The target is a NUDIX hydrolase from Edaphocola: MSTLFNVRVYGIVINEQQEVLLSEEQYGKHHFVKFPGGGLDYGEGAIECIHREFEEELCLRIKHCTHFYTTDFFQKSMMDDTQIISIYYIVELEEGQEIPAHSDTGILYFHPINESLESKLSLPIDKVVGRMLENKV

The starting binder is a nanobody: QVQLQESGGGLVQAGGSLRLSCAASGSIEGIIMLTWYRQAPGKQREWVATMLGNGRTFYASSVEGRFTLSRDNAKNTVYLQMNSLKPEDTAVYYCNLLEVDGDYWGQGTQVTVSS

Structure prediction before any mutation:
């Protein structure tokens, strides 16, 4: 039994064509499309976390990030007995970097910020963010 | 299951005001966001305004400064105050409520702005 929190930190990278960076992962026959990021480790802050996740998973360095959204409703993990808090940052990458087409976890690509974005995203919390981006929130 | 009912639409002359209501069958205190959209004949549905669960509001540029969202938690209702109405605001207005357990739509209310 656990009453612990599971804090996730994600980055929203938008290019000049108003497209957002997504990570498409496949496990068996299931596809997961999400924003890049991951779990907060004990001993780091949220900004340190998004820098670490981008460097470790994507080999990308962040120049600047700005808070976008933190989930403000209760959500319990479906996998264990933790409460989920998700934190989203708008991320500006350092110049001169190539965004890899493949990461250790999947395929990276830009998707238009249009009416199809929310339906493209797999996780309920990410769909909320997708709708916010669609609505220019 | 949440049911939404829009009301407050009607015919109004240009420059006039209307207040739309989106009444929910249950509490709105735990919502993720409530959004107003509108759809004029022959056009695609268009985003108008959004209220997040924490009360922050956002508006499309075409209505900013003229439309204002507010809410009454005791009545489980969100309002869209529409001032300085223009013929271009003529449309069916829909509210949409996003909660943890679902995405809910009202049936719409007609707003007609005459010159």
């Amino acid at each position: 039994m656990s009453t612990l929190f599971n804090v996730r930190v994600y980055g929203i990278v938008i290019n000049e064509q108003q497209e957002v960076l997504l990570s498409e992962e496949q496990y068996g026959k299931h596809h997961f499309v999400k924003f890049p990021g991951g779990g907060l480790d004990y001993g780091e802050g949220a900004i340190e976390c998004i820098h670490r996740e981008f460097e470790e998973e994507l080999c990308l360095r962040i120049k600047h990030c700005t808070h976008f959204y933190t989930t403000d409703f209760f959500q319990k993990s479906m996998m264990d007995d933790t409460q989920i808090i998700s934190i989203y940052y708008i991320v500006e990458l350092e110049e001169g970097q190539e965004i890899p087409a493949h990461s250790d976890t999947g395929i990276l690509y830009f998707h238009p910020i249009n009416e199809s974005l929310e339906s493209k995203l797999s996780l309920p919390i990410d769909k909320v963010v997708g709708r916010m981006l669609e609505n220019k929130v | 299951q949440v049911q939404l009912q829009e009301s407050g639409g009607g015919l109004v002359q240009a420059g006039g005001s209307l207040r739309l209501s989106c009444a929910a069958s249950g509490s709105i205190e735990g919502i993720i966001m409530l959004t107003w959209y509108r759809q004029a004949p022959g056009k695609q549905r268009e985003w108008v305004a959004t209220m997040l669960g924490n009360g922050r509001t956002f508006y499309a540029s075409s209505v900013e400064g003229r439309f204002t969202l507010s809410r009454d938690n005791a009545k489980n209702t969100v309002y869209l105050q529409m001032n300085s109405l223009k013929p271009e605001d003529t449309a069916v207005y829909y509210c949409n409520l996003l909660e943890v357990d679902g995405d809910y739509w009202g049936q719409g209310t007609q707003v007609t702005v005459s010159s």

The nanobody sits against a target helix bearing V128, R131, M132 and N135, and reaches the target's loop residues D72, F73 and V137. All structures and binding changes here are a model's predictions for each variant, not measurements. Numbering is sequential along each chain rather than by an antibody scheme. Each variant is made from the incumbent, the best design so far.

## Variant 1: D103Q

D103, in the binder's CDR3, forms a salt bridge with target R131. Is D103Q a gain-of-affinity mutation?

No, it reduces predicted affinity, and the binder has no reliable pose. Glutamine can hydrogen-bond but is neutral, so the missing charge is the likely cause.

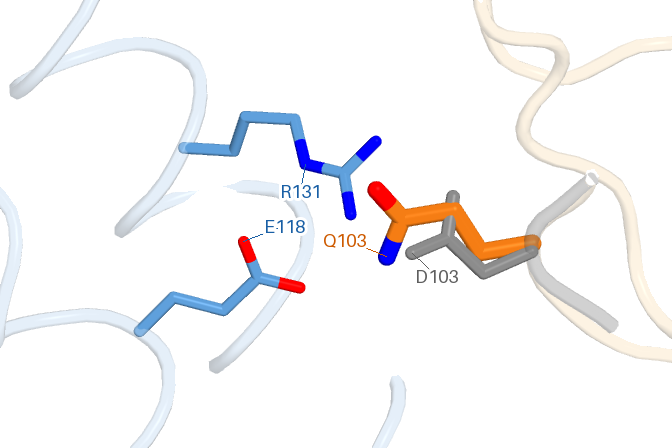
D103Q overlaid on the earlier pose, with the old side chain gray, the new one orange, and target E118 and R131 blue. Each close-up shows one of several predicted models, with close polar atoms joined by dashes; the text goes by what most predictions agree on, which may be fewer bonds.

## Variant 2: L98F

CDR3's L98 rests against target V128 and R131. After L98F, does the nanobody bind more or less avidly?

Less avidly, the model predicts. Its placement becomes uncertain, perhaps because a rigid ring cannot fit where leucine meets the helix.

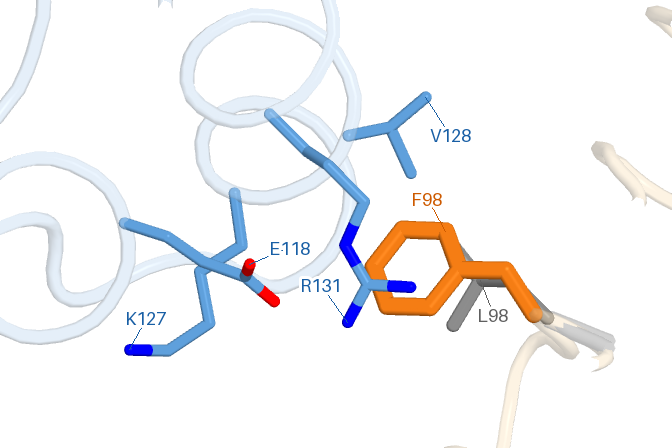
L98F overlaid on the earlier pose, with target E118, K127, V128 and R131.

## Variant 3: F58I

CDR2's F58 lies against target V137. Does F58I leave affinity intact?

No, predicted affinity drops, and no dependable pose emerges. Isoleucine is still hydrophobic, which suggests that the ring's reach or flat face matters.

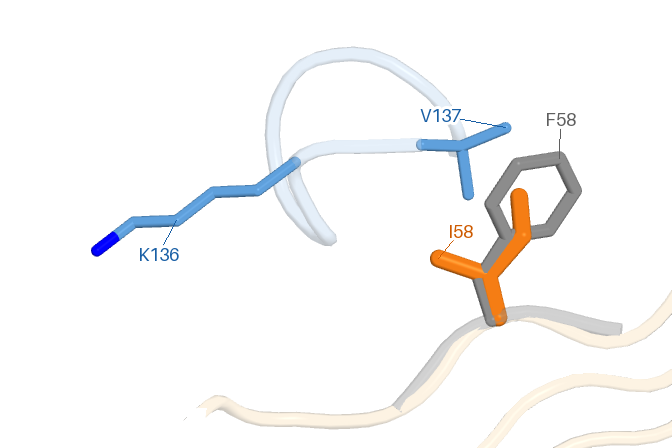
F58I overlaid on the earlier pose, with target K136 and V137.

## Variant 4: R56N

CDR2's R56 only grazes target F68. Does R56N give the target a stronger partner than the incumbent?

No, a weaker one is predicted, with no trustworthy pose. So faint an original contact does not explain the loss.

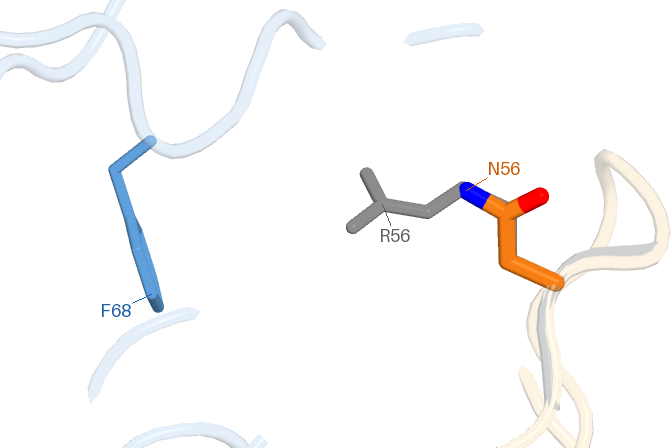
R56N overlaid on the earlier pose, with target F68.

## Variant 5: F58K

F58K puts lysine in place of the ring that meets target V137. Can it be ordered without fear of losing binding?

No, binding is expected to drop, and the model cannot settle on a pose. A flexible, charged side chain is probably a poor cover for valine.

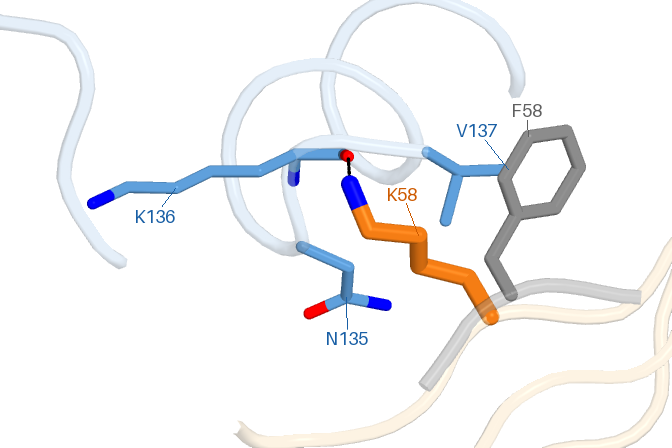
F58K, with target N135, K136 and V137.

## Variant 6: M33Y/N54H

CDR1's M33 leans on target R131, and CDR2's N54 makes a backbone hydrogen bond with target D72. How does M33Y/N54H alter recognition of the target?

Predicted recognition worsens, leaving the pose in doubt. Tyrosine may crowd the helix, or histidine may disturb the loop contact, but their effects cannot be separated.

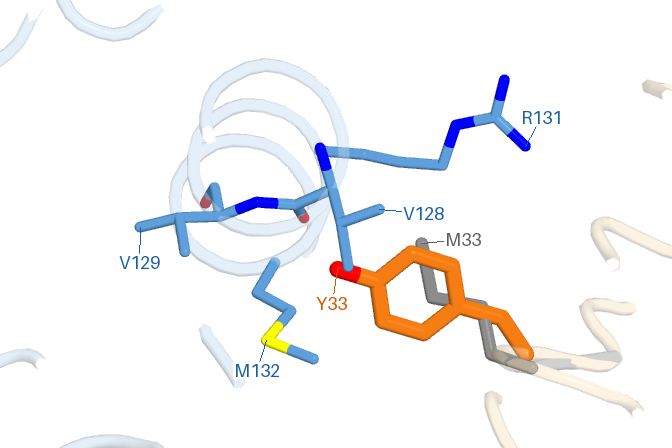
M33Y overlaid on the earlier pose, with target V128, V129, R131 and M132.

## Variant 7: D103G

D103G removes the side chain that pairs with target R131. Does it raise affinity?

No, computed affinity falls, with no reliable pose. Glycine may loosen the loop, but the loss it shares with glutamine is the negative charge.

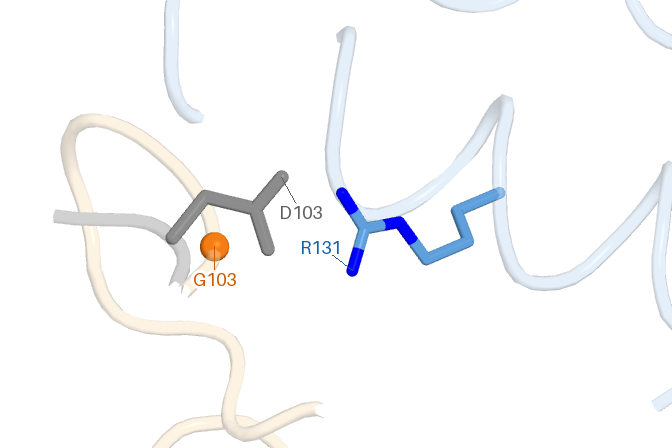
D103G overlaid on the earlier pose, with target R131.

## Variant 8: N96D/L98W

CDR3's N96 hydrogen-bonds to target R131, while L98 contacts target V128 and R131. After N96D/L98W, is binding more or less avid?

Less avid, by prediction, and the pose is unresolved. Aspartate could in principle pair with arginine, but tryptophan may be too bulky, as L98F suggests. N96D is not tested alone.

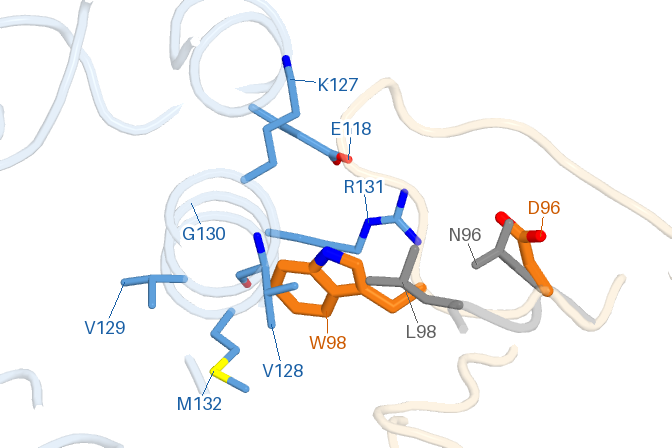
N96D/L98W overlaid on the earlier pose, with target residues including V128, R131 and M132.

## Variant 9: N54S/D103Y

The binder's N54 has a backbone hydrogen bond with target D72, and D103 pairs with target R131. Does affinity survive N54S/D103Y intact?

No, modelled affinity drops, and the binder cannot be placed with confidence. Losing the salt bridge is again a plausible cause, though N54S may contribute.

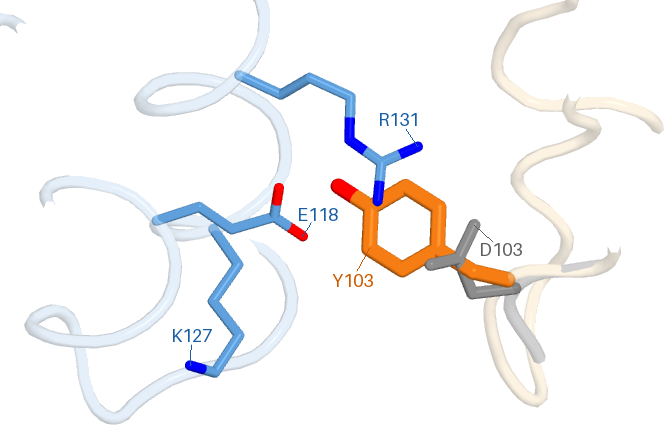
D103Y overlaid on the earlier pose, with target E118, K127 and R131.

## Variant 10: D101Y

CDR3's D101 has no consistent contact with the target. Does D101Y make a stronger partner than the incumbent, still the starting design?

Yes, a stronger one is predicted, and D101Y is carried forward. Y101 makes no consistent contact in this variant either, so the contacts do not explain the gain.

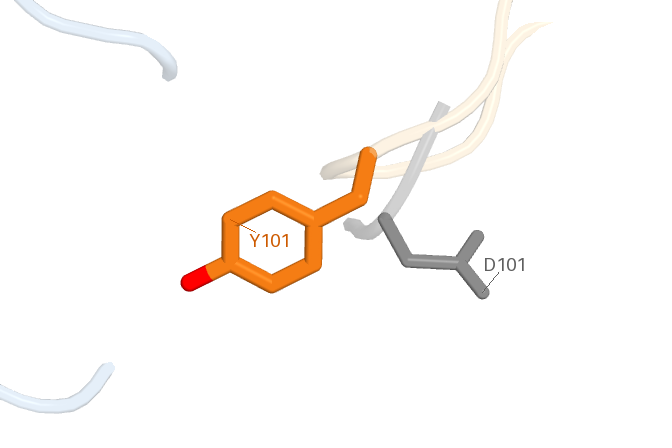
D101Y, with no target residue close enough to draw.

## Variant 11: V100L

CDR3's V100 sits against target F73. Can V100L be ordered without risk to binding?

Yes, binding is expected to improve greatly, and V100L joins the incumbent. L100 keeps the contact with target F73 and also reaches P124 and I125. The longer side chain probably fills a hydrophobic patch that valine only partly covers.

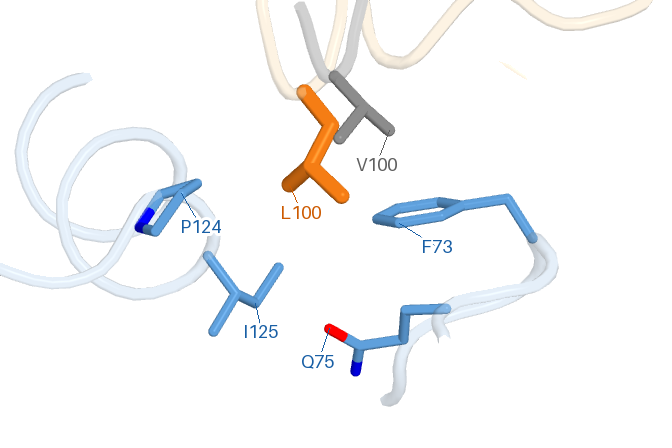
V100L, with target F73, Q75, P124 and I125.

## Variant 12: T50I/L100K

In the incumbent, CDR2's T50 touches target V137, and L100 covers target F73, P124 and I125. What does T50I/L100K do to recognition?

Predicted recognition worsens sharply. The pose shifts, K100 has no stable contact, and I50 now meets target R131. Binder M33 gains target V128, and binder T35 both touches and hydrogen-bonds to R131. Meanwhile the binder's I32 loses target V128, M33 loses target M132, and Y37 loses its hydrogen bond to target N135. A charge on the hydrophobic patch is a likely cause, although T50I may share the blame.

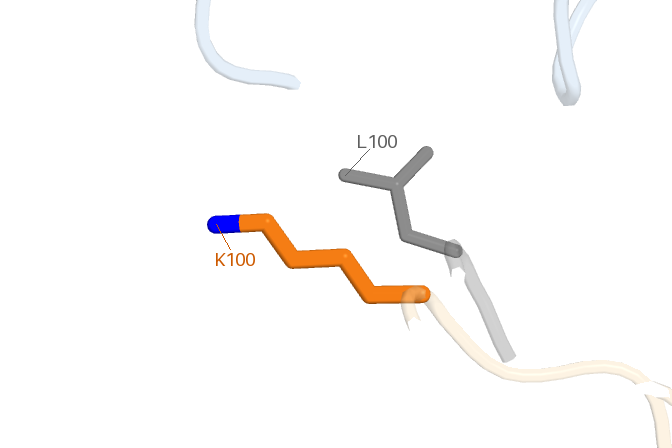
L100K, with the old binder overlaid on the new pose and no target residue close enough to draw.

## Variant 13: I31F/G53N

Neither I31 in CDR1 nor G53 in CDR2 keeps a contact with the target. Does I31F/G53N bring a gain in affinity?

Yes, predicted affinity improves, and both mutations are kept. N53 just brushes target D72, while F31 finds no regular partner. These contacts hardly explain the gain, and neither mutation can take the credit alone.

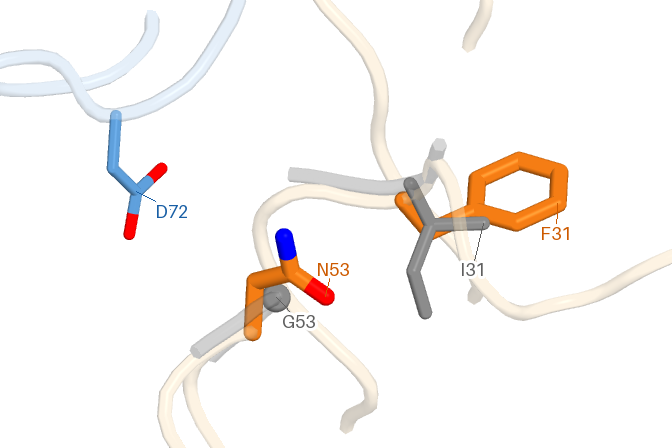
I31F/G53N, with target D72.

## Variant 14: L98F/D103S

Binder L98 contacts target V128 and R131. D103 pairs with that arginine while lying near the like-charged target E118. After L98F/D103S, does the nanobody bind more or less avidly?

Far less avidly, the model predicts, with no dependable pose. L98F is unfavorable alone, as are the earlier replacements of D103, so both mutations probably contribute.

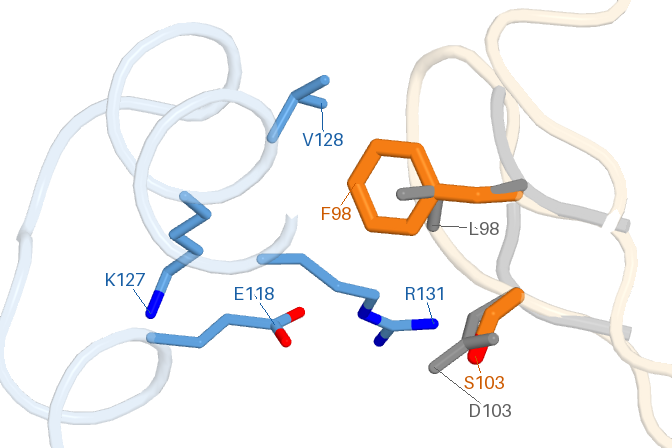
L98F/D103S overlaid on the earlier pose, with target E118, K127, V128 and R131.

## Variant 15: I32Q

CDR1's I32 nestles against target F73 and V128. Does I32Q preserve affinity?

No, computed affinity drops steeply, and the pose becomes uncertain. A polar amide between these nonpolar side chains would probably give up water without finding new hydrogen bonds.

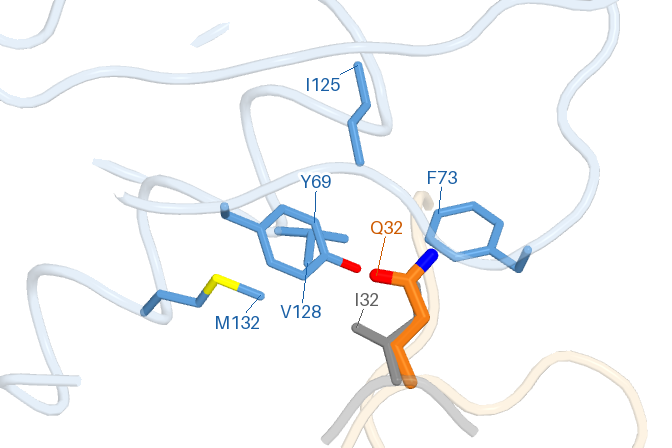
I32Q overlaid on the earlier pose, with target Y69, F73, I125, V128 and M132.

## Variant 16: D103R

D103R reverses the charge that pairs with target R131 and lies near target E118. Does it give the target a stronger partner?

No, a far weaker one is predicted, with no reliable placement. Any attraction to E118 seems outweighed by trading the R131 salt bridge for repulsion.

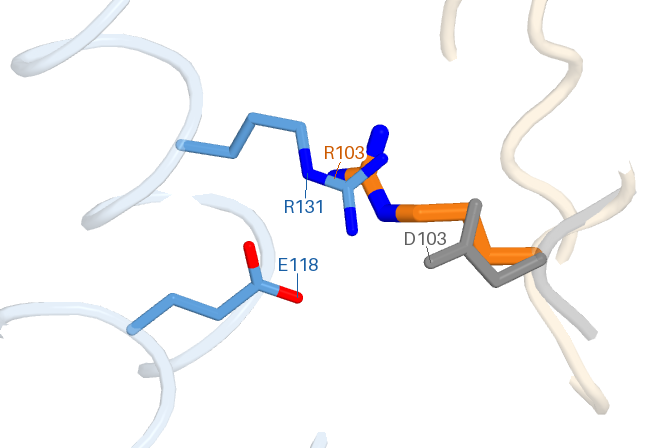
D103R overlaid on the earlier pose, with target E118 and R131.

## Variant 17: G55D

CDR2's G55 has no lasting contact with the target. Can G55D be ordered without worrying about binding?

Yes, binding is expected to hold about steady, and the incumbent stays. D55 does not engage the target either, which probably explains the tolerance.

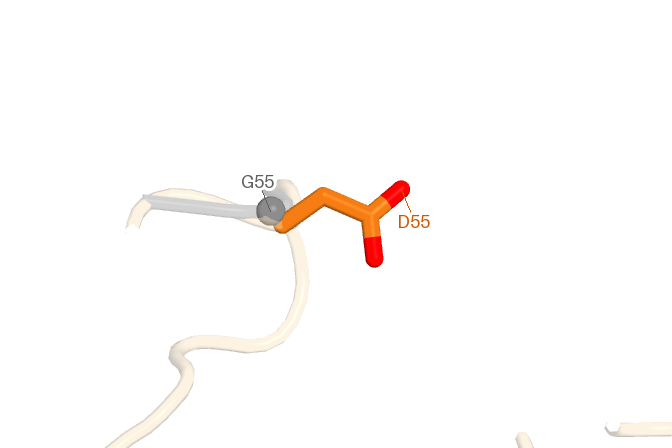
G55D, with no target residue close enough to draw.

## Variant 18: T35I/F58Y

CDR1's T35 skims target N135, and F58 rests on target V137. How does T35I/F58Y alter recognition?

Predicted recognition is essentially unchanged, so neither mutation is kept. I35 lightly touches target R131 and N135, and Y58 retains the V137 contact. Beside F58I and F58K, this suggests that position 58 suits an aromatic ring.

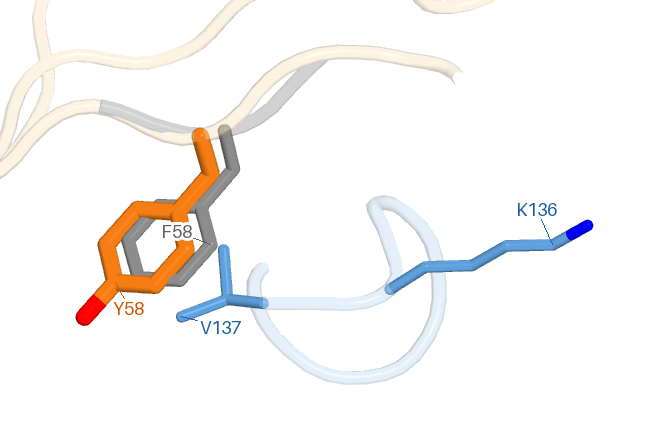
F58Y, with target K136 and V137.

## What the target wants

The best design carries I31F/G53N/V100L/D101Y and is predicted to bind far better than the start, with a confidently modelled interface.

Its sequence is: QVQLQESGGGLVQAGGSLRLSCAASGSIEGFIMLTWYRQAPGKQREWVATMLNNGRTFYASSVEGRFTLSRDNAKNTVYLQMNSLKPEDTAVYYCNLLELYGDYWGQGTQVTVSS

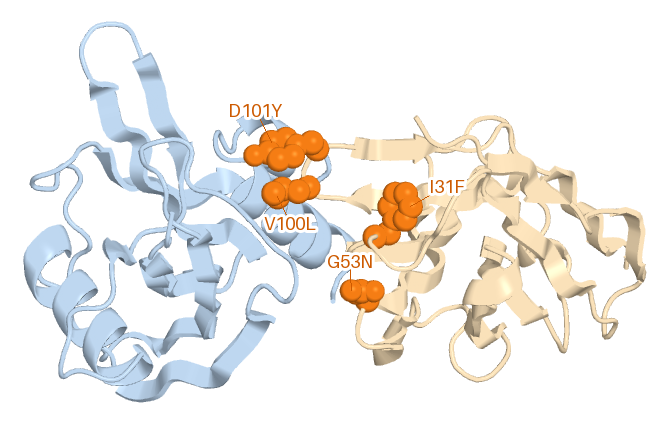
The whole final complex, with the target pale blue, the binder pale orange and the side chains that differ from the start as orange spheres.

The predictions favor hydrophobic cover for the target's F73, P124, I125 and V128. The binder's I32 and L100 supply it, with leucine at 100 much preferred to valine. In the final model, binder Y101 also lies against target P124.

They also favor surrounding target R131 with a salt bridge from D103, a hydrogen bond from N96, and nonaromatic packing from M33 and L98. Toward the end of the target chain, framework Y37 hydrogen-bonds to N135, and framework W47 lies against N135 and K136. Target V137 is covered by the binder's T50, L52 and an aromatic residue at 58.

The changes to avoid, by these predictions, are removing or reversing the charge at binder position 103, putting a ring at 98, removing the ring at 58, and placing polar or charged side chains at 32 or, probably, 100. Positions with little direct contact deserve testing too, since R56N, D101Y and I31F/G53N all shift predicted binding.